A loop cysteine, flanked by a glutamate and a glycine, marks the binding site on this target, a CENP-V/GFA domain-containing protein from Methylocystis. The binder is a helical minibinder of 93 residues. All structures here are computed, and each outcome reflects how a prediction rates the interface, with nothing measured.

Target sequence: MTEYRGNCPCGQVEVILCSELAPGDFRPRSDATTCRFCRAHDGVWISDPNGSIAFRADDRTSVTTFASGRVQFHFCAECGALAYALFDDPIQRVRVAVARIALFDAIVRQELPVAESRFECETLEAARRRRLLTWTPIRASARAKTPSLE

Starting binder: NKFSGKEISEKDLEEFVNIKSSDVSDKGFEAVKKLFEKLAKKSPEQKYILKKALKAIKRLLKNNPFISPSELKKRAKQIVSNLVGRYLMRKSQ

A model of the two together, with the target as the first chain:
């Protein structure tokens, strides 16, 4: 199990991705249904459904919600970097996330090809199932450090 | 999409990324600050973005006091680009 640490440019937000994948084994994806600002922020995502993800950001992110309120995009409040996207499934009561690849120097150095994802016409239920199967489970915290929205 | 305010131009960003005296000394920081002050004369939106960018760069330097000049330039460019993107996203609501 490798612990990958990613940081926003100013250092205020850290994403900790624990995975059995080597740096070259990640499959980065760009979400074509993401808004144009997400393309301007290089919204390229990595995940490992068999890993875990955690955030050292406390209340230092700002949140923008897309996809009918199902997905929360987290930005560093200081430097504006897009850092991760979170999906909180109320049906199965699980939380999963994807991390922005640009935060992880060790993975960026691999120069991995980026797959373009197209989810036009995807139903809300199909999107939910896809996220639960492919996104990274959020590590439980003894302090419940999910910010402001709880 | 229409952007109703003025924005940081491509030429202004090229000036920023082409700062050649890129030592992480006080001179390097002052050169970045001088460029950002020049940009602030262009519009209220650019002045707002500049103030946030300078604050984030000050935080970056506090967290990384020995950052190389090339790494400082790289992260400063990222910070400006990210803040422009966040501004544009809020304007599109």
């Amino acid at each position: 199990m490798t612990e990958y640490r990613g940081n926003c440019p100013c250092g205020q937000v850290e994403v900790i991705l624990c995975s059995e994948l080597a740096p070259g084994d990640f499959r980065p994806r760009s979400d074509a249904t993401t808004c144009r600002f997400c393309r301007a922020h290089d919204g390229v995502w990595i995940s490992d459904p068999n890993g875990s993800i955690a955030f050292r950001a406390d209340d230092r992110t700002s949140v923008t919600t897309f996809a009918s309120g199902r997905v929360q995009f987290h930005f560093c409040a200081e430097c504006g970097a897009l850092a991760y996207a979170l999906f909180d499934d109320p049906i199965q009561r699980v939380r999963v996330a994807v991390a922005r690849i640009a935060l992880f120097d060790a993975i960026v150095r691999q120069e991995l090809p980026v797959a373009e994802s197209r989810f036009e016409c995807e139903t809300l239920e199909a999107a939910r199932r896809r996220r639960l199967l492919t996104w990274t489970p959020i590590r439980a915290s003894a302090r419940a450090k999910t910010p402001s929205l709880e | 999409n229409k952007f109703s305010g003025k924005e940081i131009s491509e030429k202004d960003l090229e000036e920023f990324v082409n700062i050649k005296s890129s030592d992480v000394s006080d001179k390097g920081f002052e050169a970045v600050k001088k460029l950002f002050e020049k940009l602030a004369k262009k519009s209220p939106e650019q002045k707002y973005i500049l103030k946030k960018a300078l604050k984030a760069i000050k935080r970056l330097l506090k967290n990384n006091p020995f950052i190389s000049p090339s790494e400082l330039k790289k992260r400063a460019k990222q910070i400006v680009s990210n803040l422009v993107g966040r501004y544009l996203m809020r304007k599109s609501q």

That cysteine is target Cys79. At the start, binder Ala56 on helix 3 and Ile79 and Leu83 on helix 4 gather around it, while helix 4 continues toward target Phe37 and Phe75. Every mutation is made in the working design, meaning the best binder so far.

How does Lys55Ile + Leu83Tyr, on helices 3 and 4, compare with the starting binder?

Result: It underperforms badly in silico. Originally, binder Lys55 forms a salt bridge with target Glu78, and Leu83 rests on target Cys79. The variant has no reliable placement, so lost charge pairing and crowding by tyrosine are both only possibilities.

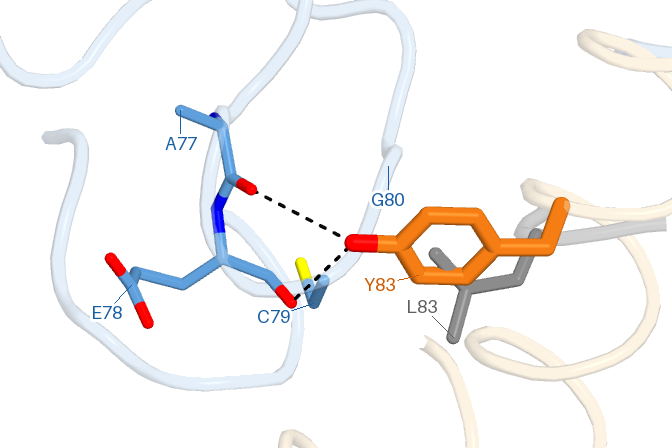
Leu83Tyr near target Glu78 and Cys79, with the old side chain gray, the new one orange and target residues blue. Each close-up shows one of several predicted models, with close polar atoms joined by dashes; the text counts only contacts that most of the models share.

What follows from Gly85Lys + Arg86Leu, both on helix 4?

Result: Predicted affinity is higher, and this becomes the working design. Leu86 gives up arginine's hydrogen bond to target Ser62 and lies against target Phe66 and Phe75, rings that plausibly suit a nonpolar partner. Binder Arg90 and Gln93 also reach Phe66. Lys85 only grazes target Ala40 and His41, though its contribution cannot be separated.

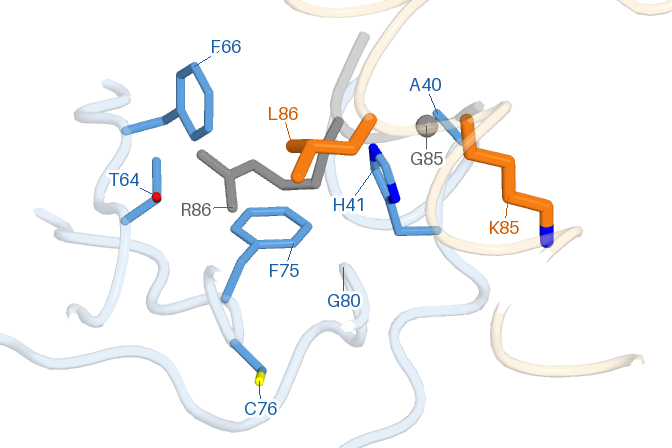
Gly85Lys + Arg86Leu with target Ala40, His41, Phe66 and Phe75.

How does Ala56Gly + Asn63Val on helix 3 fare?

Result: The variant is predicted to bind far more weakly. Removing the methyl group at 56 trades packing against target Cys79 for a faint touch on Cys10. Val63 loses asparagine's light contact with target Cys10 and Gln12. Glycine may also loosen the helix.

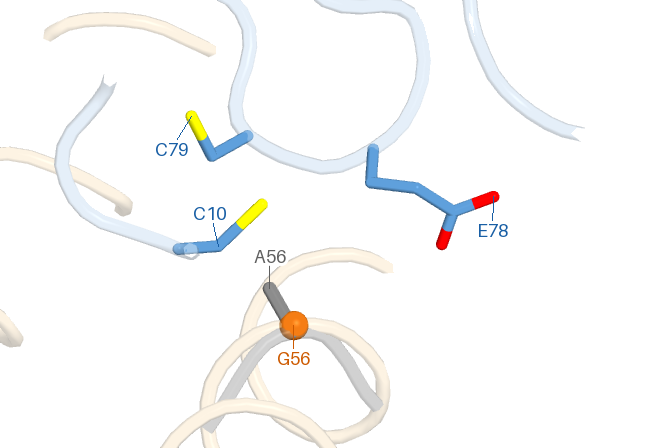
Ala56Gly beside target Cys10, Glu78 and Cys79.

What about Ala56Phe + Lys85Glu, on helices 3 and 4?

Result: Predicted affinity falls sharply, and the binding geometry is uncertain. A ring may not fit where Ala56 meets target Cys79, but the charge reversal near target Ala40 and His41 could also matter.

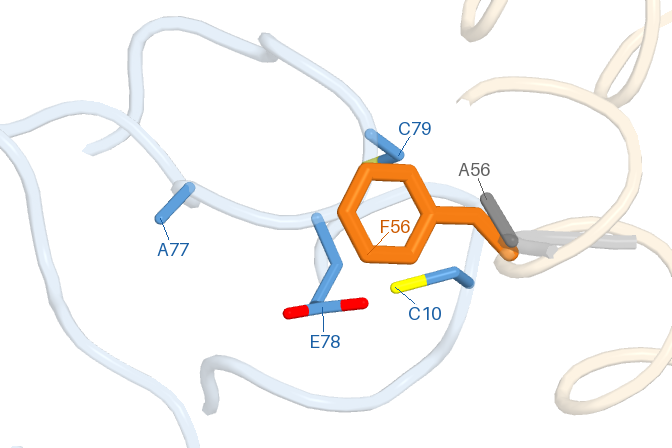
Ala56Phe overlaid on the earlier pose, near target Cys10 and Cys79.

What does Leu86Trp + Arg90Met do on helix 4?

Result: It performs about the same in silico, so the working design stays. Trp86 keeps target Phe75 but not Phe66, and Met90 loses arginine's contacts with target Thr64 and Phe66. These losses do not explain the level outcome, unless the larger ring compensates.

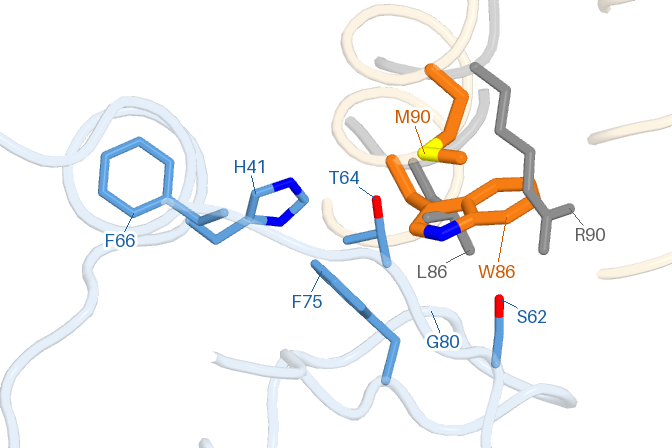
Leu86Trp + Arg90Met with target Thr64, Phe66 and Phe75.

How do the aromatic replacements Lys55Tyr + Gln78Phe + Lys85Trp, on helices 3 and 4, perform?

Result: They underperform by a wide margin in silico. Beforehand, binder Gln78 leans on target Pro9, while the lysines only skim target Glu78, Ala40 and His41. With no dependable model of the new complex, no single ring can be blamed.

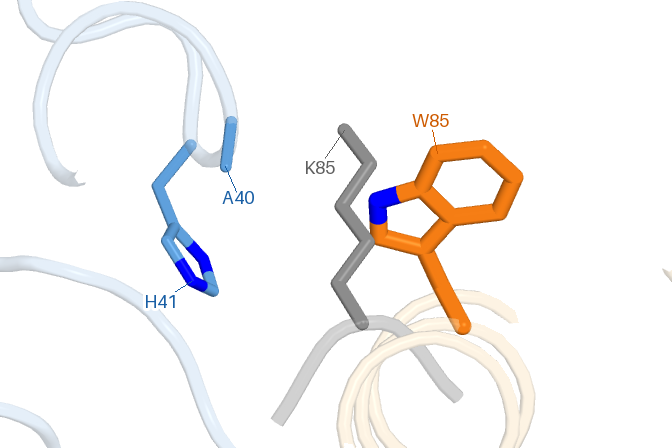
Lys85Trp overlaid on the earlier pose, near target Ala40 and His41.

What happens with Ala56Tyr + Gln78Met + Leu86Asn, on the same helices?

Result: Much weaker binding is predicted, with no trustworthy arrangement. Tyrosine may crowd target Cys79, and polar asparagine probably suits target Phe66 and Phe75 less than leucine does. The effect of replacing Gln78 beside target Pro9 is unresolved.

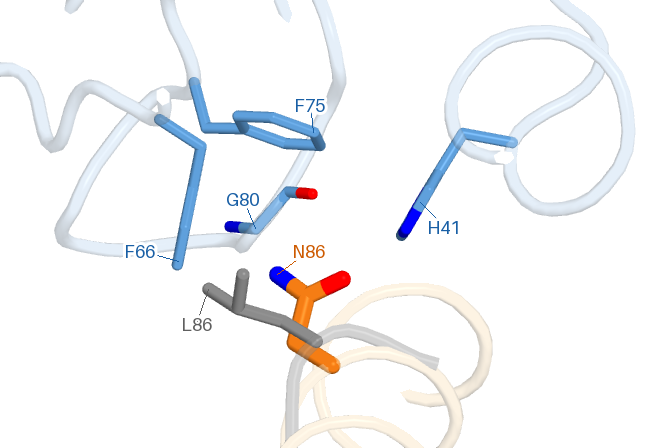
Leu86Asn overlaid on the earlier pose, near target Phe66 and Phe75.

How does helix 4 respond to Ile79Glu + Met89Trp?

Result: Predicted affinity is far lower, and the binder cannot be placed reliably. Ile79 normally covers target Pro9 and Cys79, where burying a charge would likely be costly. Met89 fits among target Phe37, His41, Phe66 and Phe75, which may leave too little room for tryptophan.

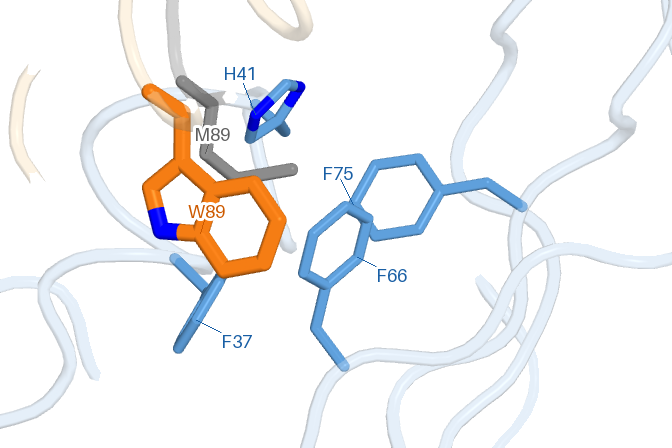
Met89Trp overlaid on the earlier pose, among target Phe37, His41, Phe66 and Phe75.

What is the effect of Lys20Leu + Arg59Lys, on helices 1 and 3?

Result: The variant is predicted to bind more tightly and is carried forward. Lys59 keeps arginine's contact with target Gln12 and adds a salt bridge to target Glu78, a plausible source of the gain even as packing on target Phe66 is lost. Position 20 has no consistent target contact before or after, though it might act through the fold.

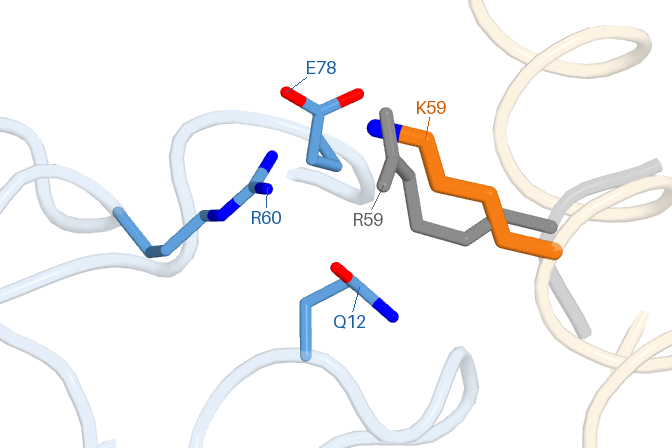
Arg59Lys with target Gln12, Arg60 and Glu78.

How does Asn82Val + Met89Thr on helix 4 compare?

Result: It underperforms severely in silico, leaving the docking unclear. In the working design, Asn82 lies over target Gly80 and Ala81, and Met89 reaches target Phe37, His41 and Phe75. Both replacements branch near the backbone, which helices disfavor, and threonine may be too short to reach those rings.

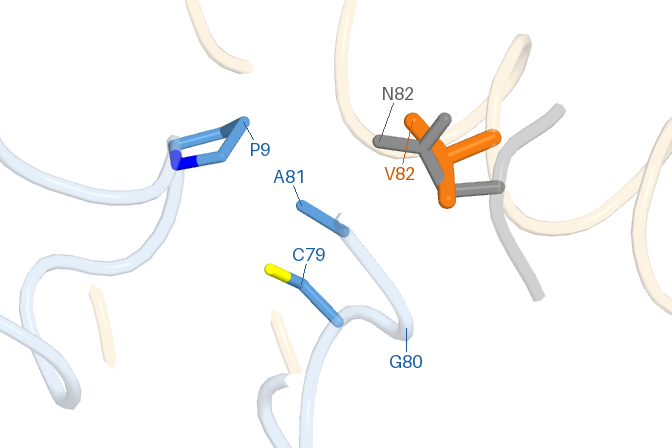
Asn82Val beside target Pro9, Gly80 and Ala81.

What comes of Leu83Phe + Met89Phe, also on helix 4?

Result: Predicted affinity is lower. Phe83 retains target Cys79 and adds Gly80, while the ring at 89 leaves target Phe75 and extends toward Arg36 and Ala40. Binder Lys52 loses its hydrogen bond to the backbone of target Ala77, suggesting that the extra bulk shifts the fit.

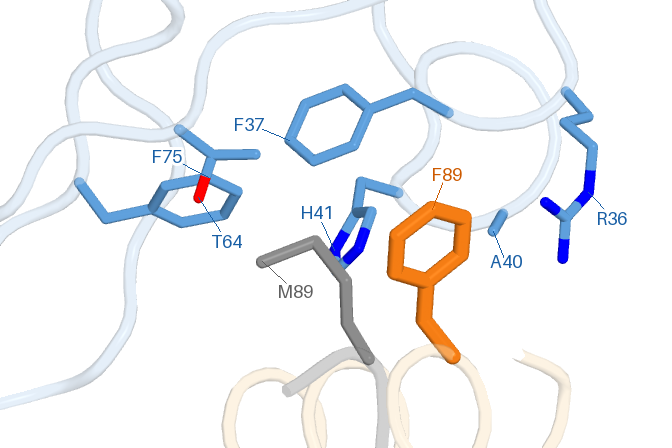
Met89Phe with target Arg36, Phe37, Ala40, His41 and Phe75.

How does Asn64Phe + Met89Leu + Arg90Lys, in a loop and helix 4, fare?

Result: It outperforms the working design in silico and replaces it. Unlike asparagine, Phe64 settles against target Asn7 and Gly11, and neighboring Asn63 gains a hydrogen bond to the backbone of target Cys10. Leu89 exchanges target His41 for Phe66 while keeping Phe37 and Phe75, and Lys90 also meets Phe66. Either end of the interface could supply the gain.

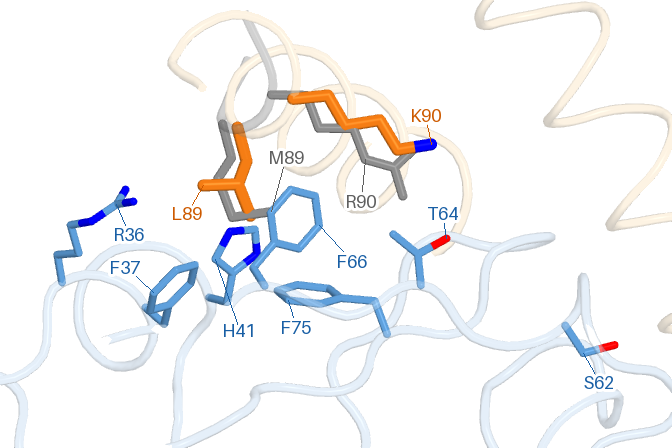
Met89Leu + Arg90Lys with target Phe37, Phe66 and Phe75.

What about Gly5Lys + Glu45Asp + Leu50Arg, in the opening loop and helix 3?

Result: Binding is predicted to be much weaker, with no credible placement. None of the original residues holds a target contact, so contacts offer no explanation. A disturbed binder fold is one possibility.

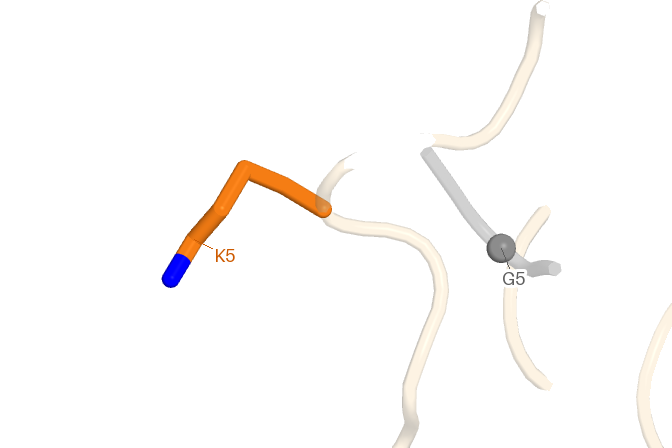
Gly5Lys overlaid on the earlier pose, with no target residue close enough to draw.

What does Lys59Glu + Asn63Tyr + Leu83Tyr do on helices 3 and 4?

Result: Predicted affinity drops steeply, and the complex is poorly defined. Glu59 would face the like charge of target Glu78, and Tyr63 removes the amide that hydrogen-bonds to target Cys10 and Gln12. Tyrosine at 83 may again crowd target Cys79.

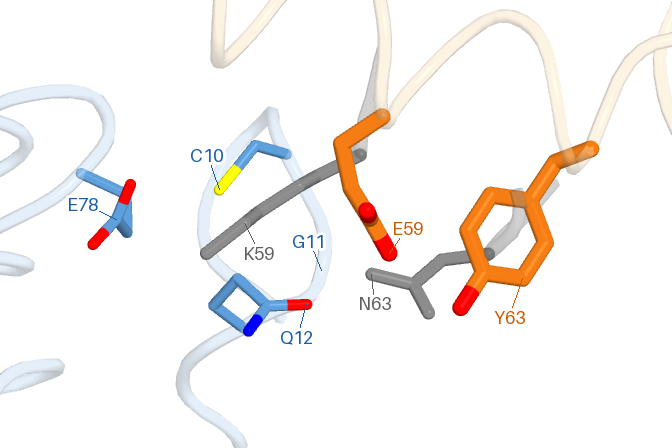
Lys59Glu + Asn63Tyr overlaid on the earlier pose, near target Cys10, Gln12 and Glu78.

How does the charged pair Asn82Asp + Leu83Lys on helix 4 perform?

Result: It underperforms in silico. Asp82 stays on target Gly80 and Ala81, and Lys83 keeps target Cys79 while adding a hydrogen bond to the Glu78 backbone. Binder Phe64, however, loses target Asn7, and stripping water from the new charges may cost more than the bond returns.

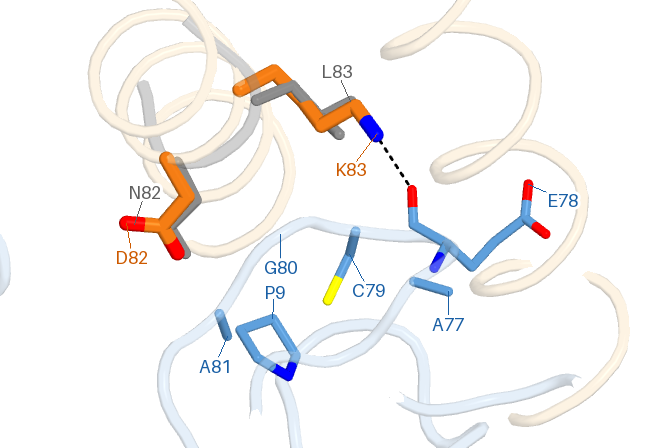
Asn82Asp + Leu83Lys with target Glu78, Cys79, Gly80 and Ala81.

What follows from Ile79Leu + Leu89Lys on the same helix?

Result: The variant is predicted to bind far more weakly and finds no convincing position. Lysine would bring a charge to where Leu89 nestles among target Phe37, Phe66 and Phe75. Altered branching at binder position 79 could also spoil the fit on target Pro9 and Cys79.

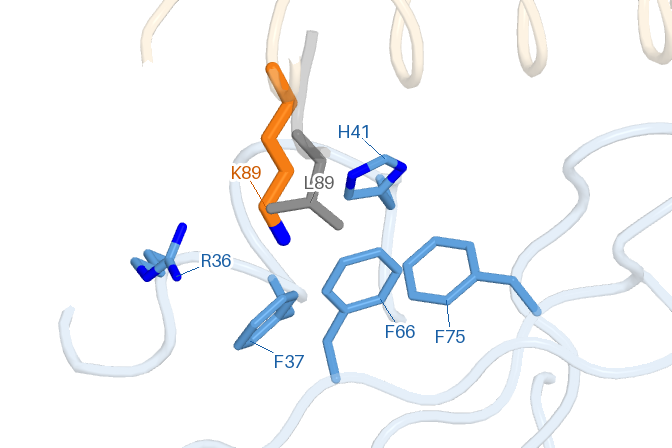
Leu89Lys overlaid on the earlier pose, among target Phe37, Phe66 and Phe75.

How does Arg75Gln + Lys85Arg + Leu86Met on helix 4 compare?

Result: Predicted affinity is much lower. Gln75 still touches target Pro9 but loses the hydrogen bond to its backbone, and both Met86 and binder Gln93 let go of target Phe66. Arg85 gains a hydrogen bond to target Ala40 and a salt bridge with Asp42, yet approaches the like charge of target Arg100. The new bonds apparently cannot offset these costs.

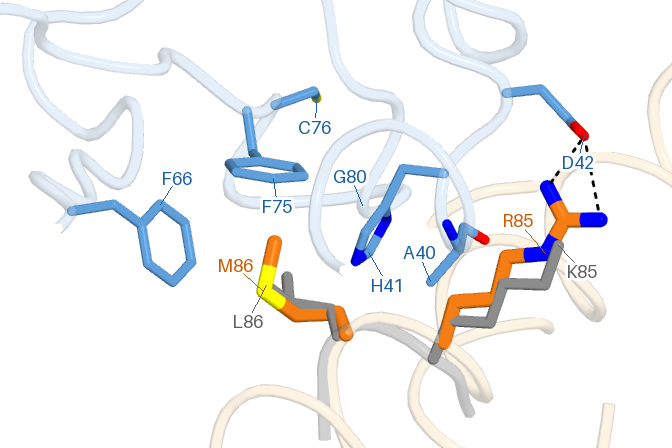
Lys85Arg + Leu86Met with target Ala40, Asp42, Phe66 and Phe75.

The best design overall carries Lys20Leu + Arg59Lys + Asn64Phe + Gly85Lys + Arg86Leu + Met89Leu + Arg90Lys. Its interface is confidently modelled, and it is predicted to bind far more tightly than the start.

Final binder: NKFSGKEISEKDLEEFVNILSSDVSDKGFEAVKKLFEKLAKKSPEQKYILKKALKAIKKLLKNFPFISPSELKKRAKQIVSNLVKLYLLKKSQ

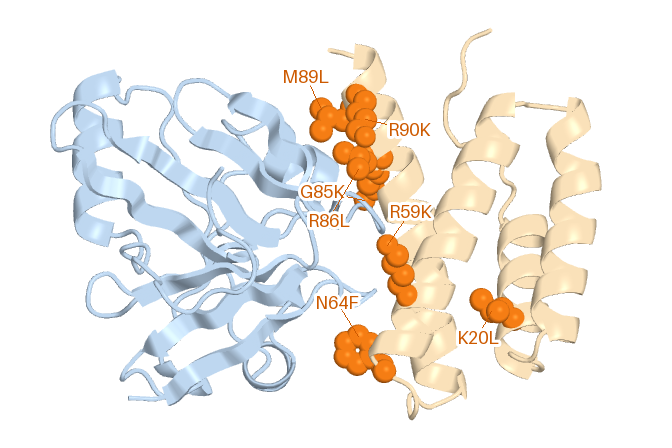
The final complex, with the target pale blue, the binder pale orange and side chains changed from the start as orange spheres.

The predictions favor a compact nonpolar surface around target Cys79, made of a small Ala56 and aliphatic Ile79 and Leu83, with binder Asn82 alongside. The target's aromatic patch of Phe37, Phe66 and Phe75 appears to suit leucines at binder positions 86 and 89, although tryptophan at 86 is tolerated together with Met90. At the rim, the favored binder places Lys59 near target Glu78, Phe64 on target Asn7 and Gly11, and the hydrogen-bond donors Asn63 and Arg75 against the target backbone at Cys10 and Pro9.

The predictions disfavor variants with glycine or rings at 56, aromatic bulk at 83 or 89, or charges at 79, 83 or 89, and even mutations away from the interface can be costly. Because every variant combines mutations, each preference for a single position remains an inference.